Nanobody variants against a Thermosipho NUDIX hydrolase

The nanobody covered a mixed surface of strands, helices and loops on a NUDIX hydrolase from Thermosipho, where aromatic and aliphatic side chains lay alongside polar and charged ones. All structures and binding outcomes here were computed, and none was measured in an assay.

Target sequence: MVIGANEYSILVPIIDKNYFLFEIRSKNIIQPGEVSFPGGKIEENETPVSCVIRETCEKIGTKPRIIKKMPLVVTPFNIVLHPFIGEIENKLNINKIEVETTFTAPIEIFKNPIYKNYLEVNVTPPRNFPFKLIPNGKNYNWRNGKYKVLFFKYKKHVIWGMTALIAHEAYKILKEGYL

Starting nanobody: EVQLVESGGGVVQPGGSLRLSCAASGFTLSKEIMYWYRQAAGIERELIASISRKGDTFYVDSVKGRFTISRDNSENTMYLQMNSLRAEDTGLYYCAKISDGRITFPFILLKGSGVWGQGTLVTVSS

Predicted starting complex, target first:
Amino acid sequence: MVIGANEYSILVPIIDKNYFLFEIRSKNIIQPGEVSFPGGKIEENETPVSCVIRETCEKIGTKPRIIKKMPLVVTPFNIVLHPFIGEIENKLNINKIEVETTFTAPIEIFKNPIYKNYLEVNVTPPRNFPFKLIPNGKNYNWRNGKYKVLFFKYKKHVIWGMTALIAHEAYKILKEGYL
Amino acid sequence: EVQLVESGGGVVQPGGSLRLSCAASGFTLSKEIMYWYRQAAGIERELIASISRKGDTFYVDSVKGRFTISRDNSENTMYLQMNSLRAEDTGLYYCAKISDGRITFPFILLKGSGVWGQGTLVTVSS
Repeated sequence: MVIGANEYSILVPIIDKNYFLFEIRSKNIIQPGEVSFPGGKIEENETPVSCVIRETCEKIGTKPRIIKKMPLVVTPFNIVLHPFIGEIENKLNINKIEVETTFTAPIEIFKNPIYKNYLEVNVTPPRNFPFKLIPNGKNYNWRNGKYKVLFFKYKKHVIWGMTALIAHEAYKILKEGYL
Repeated sequence: EVQLVESGGGVVQPGGSLRLSCAASGFTLSKEIMYWYRQAAGIERELIASISRKGDTFYVDSVKGRFTISRDNSENTMYLQMNSLRAEDTGLYYCAKISDGRITFPFILLKGSGVWGQGTLVTVSS
């Protein structure tokens, strides 16, 4: 259990031995049209591995065989991710309410991003923040953060952000023996 | 207060039919993605059907063609018509309101826990 963050499980699905499978989010959910992996929020009394299996079944209709638990991903957005690498069969039942479609990309493209950058994460106090109660008041030195963002492209698909970060880390584990 | 109440469960013979209801209060059912789940003894709760805000439906393979999800917006109620029932359909049936599926960076996921009903028992036996 992590204080101050919501926990999610994510599957990096291997299909046909050498491909990762990605979802394109449907118009019915937040951030429609974005590229993502299967996954979702870990429910009360659910383990990270049980969550990733449940979410994969719910979204693409297949039960993954979990191969490896990846290191946790900590974000500056009160979110902690439990990524797993798992194998899936190429027999899917896509939940079109949540998933518009899927596509696959060769694992090898995730070796080298085509671009990387950093997002700046800044603190903005609300209008009625009680500055009188803190040292230096309105001159308080807020700590800002940075968050690494990778980009990959395959055909017409751009894979970026957290999905790209996790895909890159999964590549390293699978092809370079890391972990 | 947001609540879901399932009803319509009972005992039925194989090949029979039942219609389950999910009455919603505290929110407008048609403004949410709604789900039916079932739980057999000793097994994790499993999704069986979903309905979108616009009324599009999804069914898992084990129930596709036999079960039909629908709703009556004037009654703020969702239904599950279950036909050609089999012994393996026995279980506790839940309706649920679950807001989010998935996150990608960079966005803030506005997902709460699911709101679940108490369940209604369906028994398929000879």

Numbering runs sequentially along each chain and follows no antibody scheme. Each mutant was made from the running best, initially the starting nanobody.

1. I33L and R53L changed CDR1 and CDR2. Binder I33 had rested against target N28 and I97, while R53 hydrogen-bonded to the N28 backbone. Honestly, the mutant looked like a wash in the prediction and was set aside. L33 kept only target N28, and L53 made no steady contact, suggesting that the hydrogen bond was dispensable.

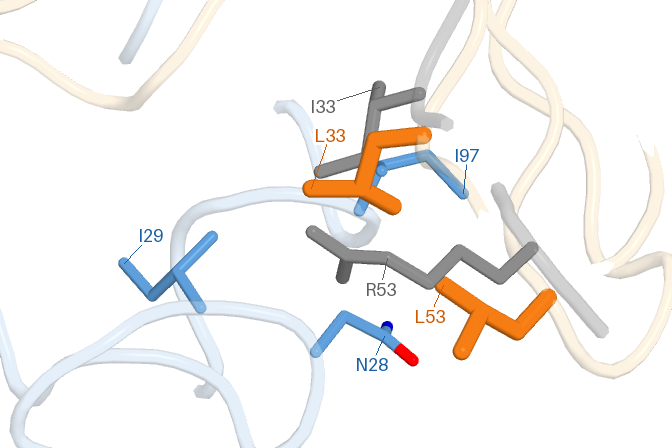
I33L and R53L, with old side chains in gray, new ones in orange, and target N28, I29 and I97 in blue. Only one of the repeated predictions is pictured each time, with dashes for its possible hydrogen bonds; the description keeps to bonds found in a majority of the models.

2. D56R in CDR2 came with R102T, F105L and K111S in CDR3. Binder F105 had lain against target L119 and M162. The others only grazed the target: D56 at I97, R102 at G39, and K111 at Y8, G40, K41 and E55. Here the substitutions lowered predicted binding and were dropped. The mutant could not be placed reliably, so contacts did not explain the loss.

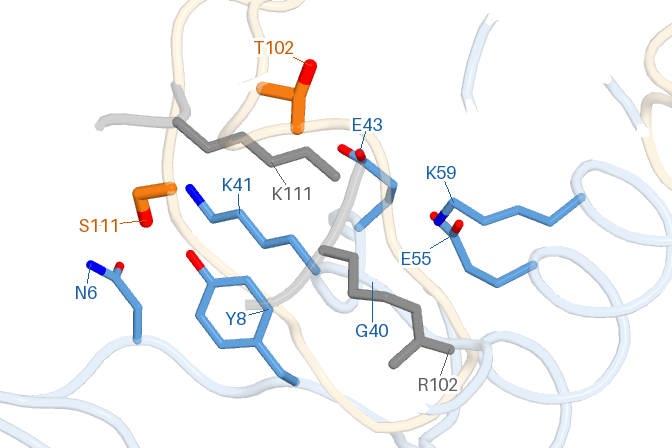
K111S and R102T laid onto the earlier design's pose, near target Y8, G40, K41 and E55.

3. R102D and L109S altered CDR3, where R102 had brushed target G39 and L109 had leaned on target Y8. With both in place, the binder was predicted to outperform the running best, and both were carried forward. D102 lightly touched target Y8 and S109 met target R25, while binder D100, L110 and K111 gained contacts with target R25, I10 and E98, respectively. The loop may have seated better overall, though neither substitution was tested alone.

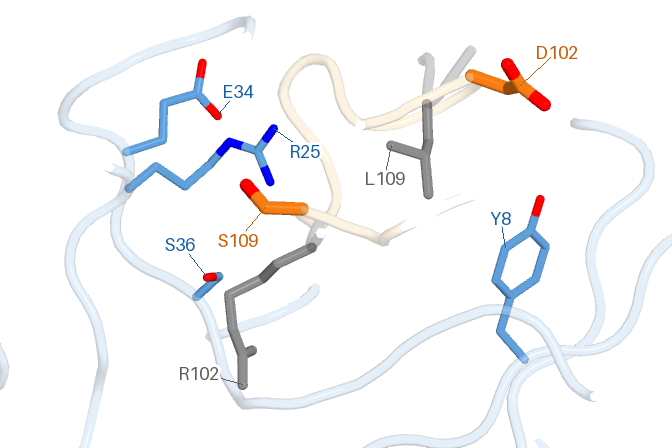
R102D and L109S, with the old binder laid onto the new pose, near target Y8, R25, E34 and S36.

4. T57V in CDR2 accompanied D100F, P106W and F107W in CDR3. Binder D100 had contacted target I29 and hydrogen-bonded with R25 and I30, and F107 had rested on target F77, L119 and Y147. T57 had skimmed target I97, and P106 target E34 and W160. Status of the set: predicted affinity fell far below the running best. No reliable pose emerged, though three enlarged side chains may have crowded the loop.

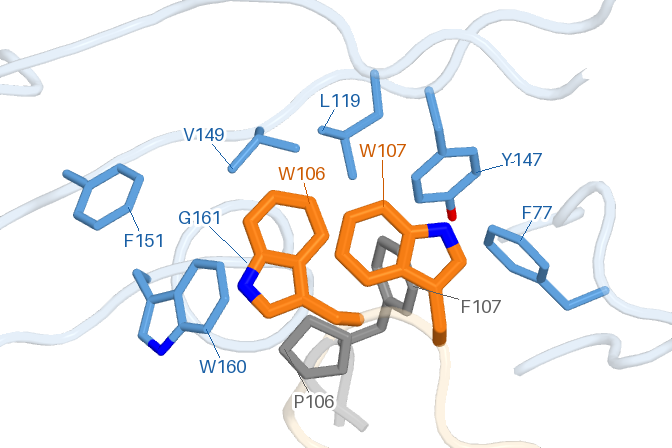
F107W and P106W laid onto the earlier design's pose, near target F77, L119, Y147 and W160.

5. F58N in CDR2 was combined with D102I, P106L and F107K in CDR3. Binder F58 had covered target N93, N95 and I97, and F107 target F77, L119 and Y147, while D102 and P106 made only glancing contacts. This mutant looked like a large step backward in the prediction, and its placement was uncertain. Losing two aromatic contacts was a possible cause, but no single substitution could be blamed.

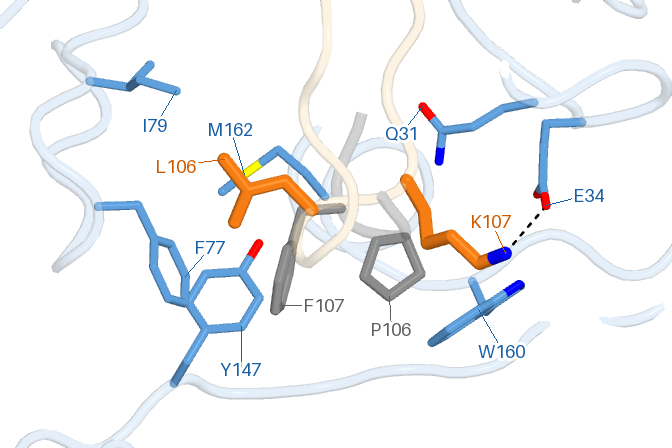
F107K and P106L with target F77, Y147, W160 and M162.

6. F107G and I108L changed neighbors in CDR3. Binder F107 had sat against target F77, L119 and Y147, and I108 against target M162. Here the pair raised predicted binding and joined the running best. L108 kept its contact, and the backbones of binder P106, G107 and S109 gained hydrogen bonds to target M162, T163 and E34, respectively. Binder F105 also reached target L81. Glycine may have let the main chain settle closer, although its effect was not separated from that of I108L.

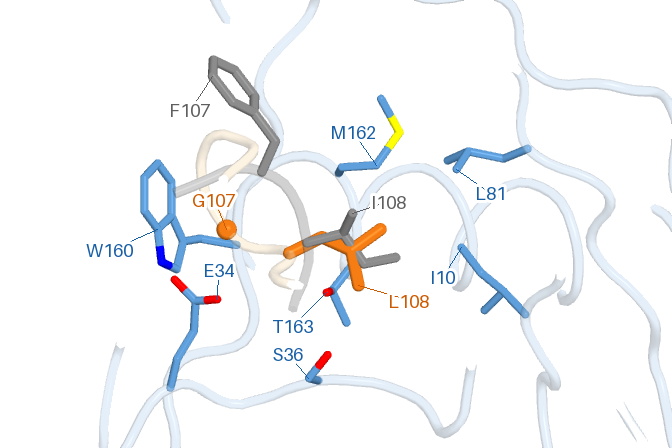
F107G and I108L with target E34, L81, M162 and T163.

7. G114R replaced a CDR3 glycine that had no steady contact with the target. With G114R in place, the binder outperformed the running best in the prediction and succeeded it. R114 formed salt bridges with target E43, E55 and E58, and binder D102 gained one with target R25. A positive charge probably suited this acidic patch enough to outweigh the nearby target R54.

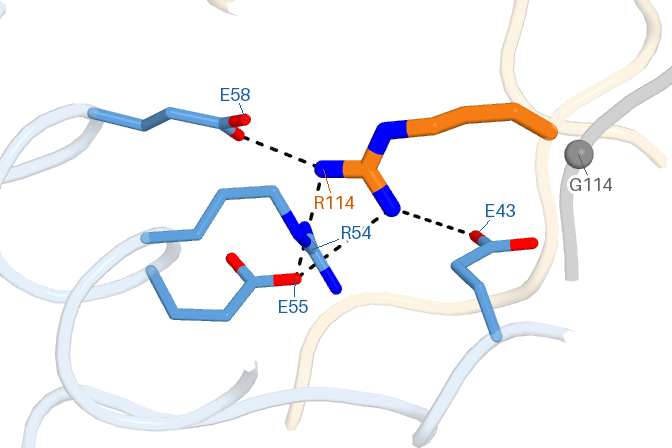
G114R with target E43, R54, E55 and E58.

8. F58A in CDR2 and F105M in CDR3 replaced two rings. Binder F58 had spanned target N93, I94, N95 and I97, and F105 had nestled against target F77, I79 and L81. Status of the pair: predicted affinity diminished versus the running best. M105 kept those partners and added target T75, but A58 only grazed target N28 and I97, and binder Y35 lost its hydrogen bond to target E98. This pointed toward F58A without isolating it.

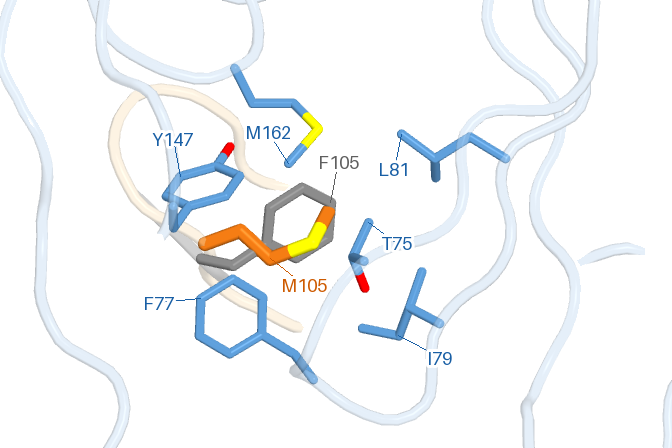
F105M with target T75, F77, I79 and L81.

9. G107W and R114N both lay in CDR3. The G107 backbone had hydrogen-bonded to target T163, and R114 had paired with target E43, E55 and E58. Honestly, the modelled mutant looked like a major step backward. W107 contacted target F77, W160, G161 and M162 but lacked the T163 bond, and N114 made only a backbone hydrogen bond to target E43. The added packing apparently could not replace the lost polar interactions, though either substitution might have dominated.

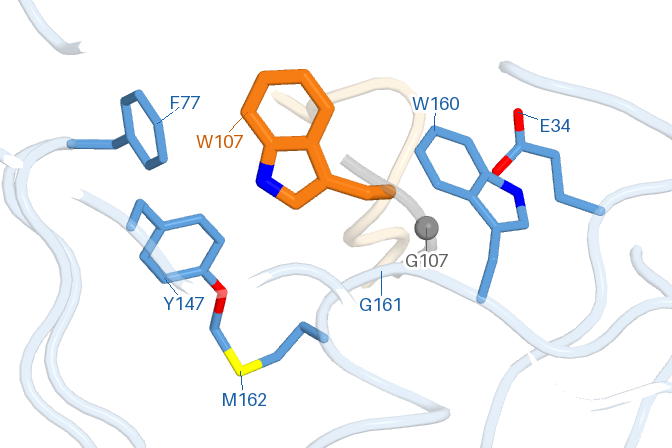
G107W with target F77, W160, G161 and M162.

10. K111S shortened a CDR3 lysine that had formed salt bridges with target E55, E58 and E98 and backbone hydrogen bonds with target G39 and K41. Here K111S kept predicted binding steady, and the running best stood. S111 retained the backbone bonds and hydrogen-bonded to target E55 and K59. Binder R114 traded its bridges to target E43 and E55 for one to E98, and binder D100 paired with target K41. These rearrangements may have offset the missing charge.

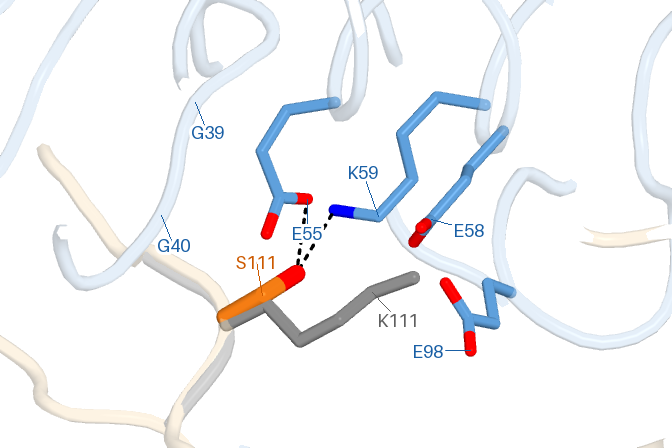
K111S with target G39, E55, E58, K59 and E98.

11. L108R and S113Y enlarged two CDR3 residues. Binder L108 had touched target M162 and made a backbone hydrogen bond to target E34, while S113 skimmed target K41 and E43. With both in place, the binder was predicted to underperform the running best by a wide margin. R108 hydrogen-bonded to target S36 and F37, and Y113 met target K41, but binder I103, S109 and L110 each lost a contact. A long, charged side chain at 108 may have disturbed the loop, although Y113 could have contributed.

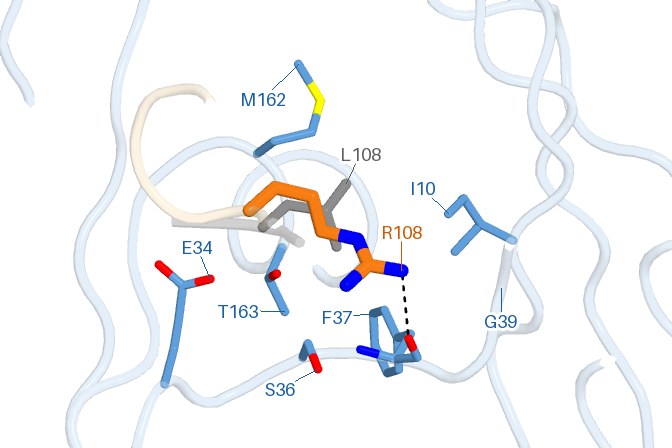
L108R with target E34, S36, F37 and M162.

12. L29F in CDR1 came with F105L, P106G and K111S in CDR3. Binder L29 had no steady target contact, F105 had met target F77, I79 and L81, and K111 had bridged to target E55, E58 and E98. P106 had lain against target F77, L119, Y147 and W160, with a backbone bond to M162. Status of the set: predicted affinity improved over the running best, and all four were kept. L105 added contact with target M162 and a backbone bond to Y147, G106 preserved the M162 bond, S111 behaved as in mutant 10, and F29 stayed off the interface. Since K111S alone had been neutral, the gain probably involved the others, perhaps through a closer fit at 105 and 106.

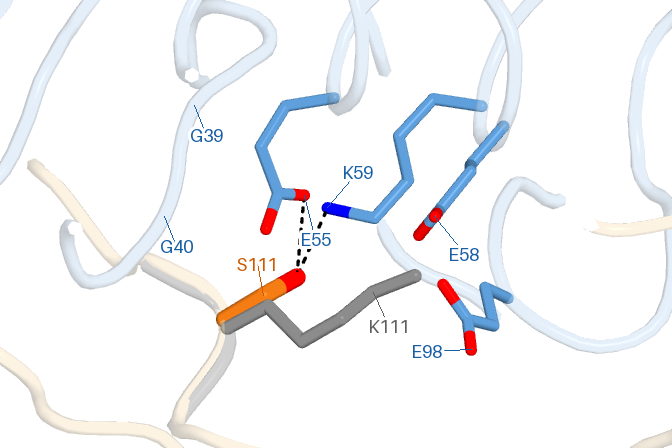
K111S with target G39, G40, E55, E58, K59 and E98.

13. I51V and S52N changed CDR2, where I51 had brushed target I97 and S52 had rested against it. The mutant looked like a wash in the prediction and was not kept. Both contacts persisted, while binder K54 replaced R53 as a hydrogen-bond partner of target N28, plausibly an even exchange.

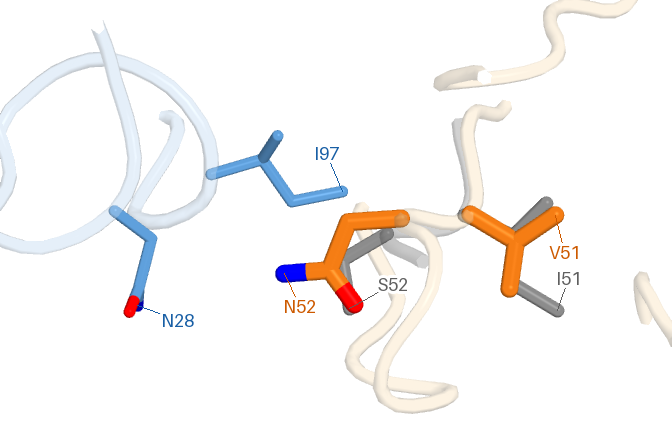
S52N and I51V with target N28 and I97.

14. S50P in CDR2 accompanied G112A in CDR3. Binder S50 had lightly touched target N95 and I97, and G112 target K41, E43 and E55. Here the pair left predicted binding about level and was not adopted. P50 settled against target I97 as binder F58 lost that contact, and A112 only grazed target K41, so gains and losses probably cancelled.

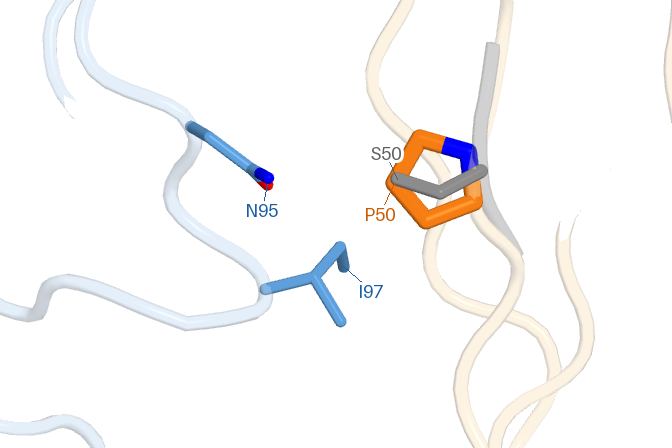
S50P with target N95 and I97.

15. S50F and F58L in CDR2 joined G106E and S113T in CDR3. Binder F58 had covered target N93, I94, N95 and I97, G106 had bonded to the target M162 backbone, and S50 and S113 had made faint contacts. With these in place, the binder fell far short of the running best in the prediction. F50 reached target N28 and I97, T113 met target K41, and E106 added target L119, Y147 and W160. However, L58 kept only target I97, and binder Y35 and Y37 lost their hydrogen bonds. Disruption around CDR2 was a plausible but unisolated cause.

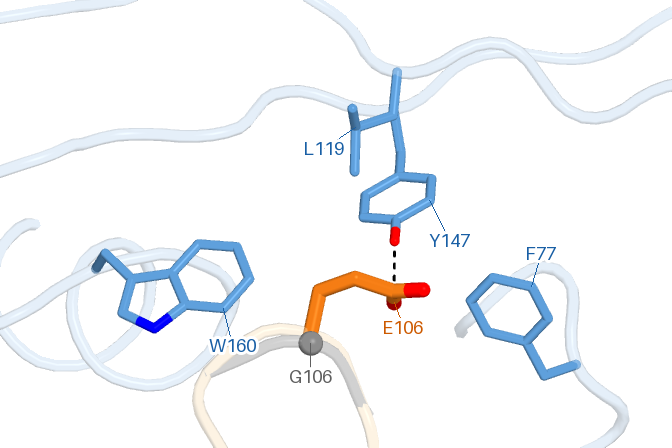
G106E with target F77, L119, Y147 and W160.

16. D102W and I103M changed CDR3. Binder D102 had formed a salt bridge with target R25 and touched I30, while I103 lay against target Y8 and I79. Status of the pair: predicted affinity was retained, and the running best stood. M103 kept both partners, and W102 spread over target R25, I29, K59 and E98. Broader packing may have compensated for the lost salt bridge.

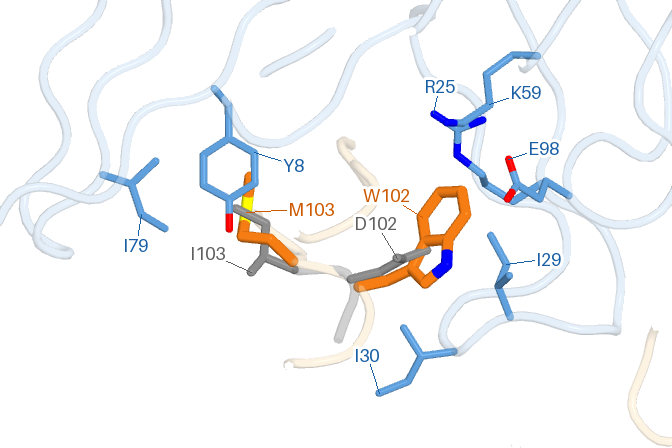
D102W and I103M with target Y8, R25, I29, K59, I79 and E98.

The overall best was mutant 12, which had a confidently modelled interface and was predicted to bind far better than the start. It carried L29F, R102D, F105L, P106G, F107G, I108L, L109S, K111S and G114R.

Final sequence: EVQLVESGGGVVQPGGSLRLSCAASGFTFSKEIMYWYRQAAGIERELIASISRKGDTFYVDSVKGRFTISRDNSENTMYLQMNSLRAEDTGLYYCAKISDGDITLGGLSLSGSRVWGQGTLVTVSS

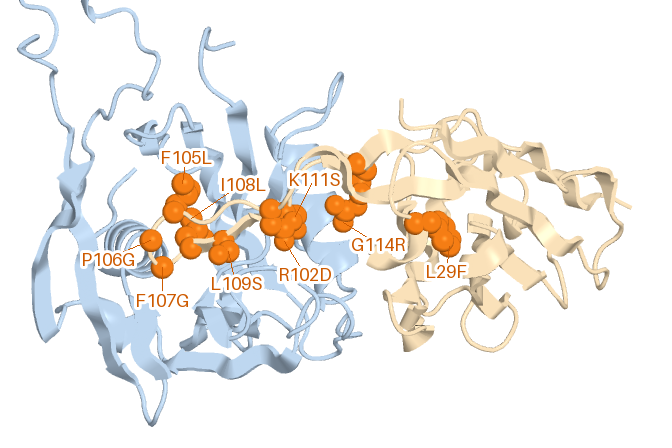
The final complex, with the target in pale blue, the binder in pale orange, and side chains that differ from the start as orange spheres.

The predictions favored a CDR3 whose backbone lay close to the target, with small residues at 106, 107, 109 and 111 bonding to target M162, T163, E34, S36, G39 and K41. Around them, they favored hydrophobic side chains at 103, 105, 108 and 110, facing target Y8, I10, F77, I79, L81 and M162. Arginine at 114, beside the target's glutamates, gave the only gain traced to a single substitution. Outside CDR3, the favored designs kept aromatic F58 on the target loop from N93 to I97, with binder Y35 and Y37 hydrogen-bonded to target E98 and E58.

Binder positions 33, 51 to 53, 102 and 111 tolerated change. The predictions disfavored mutants that removed the ring at 58, put tryptophan or lysine at 107, placed arginine at 108, or gave up arginine at 114, although each of those came with other substitutions.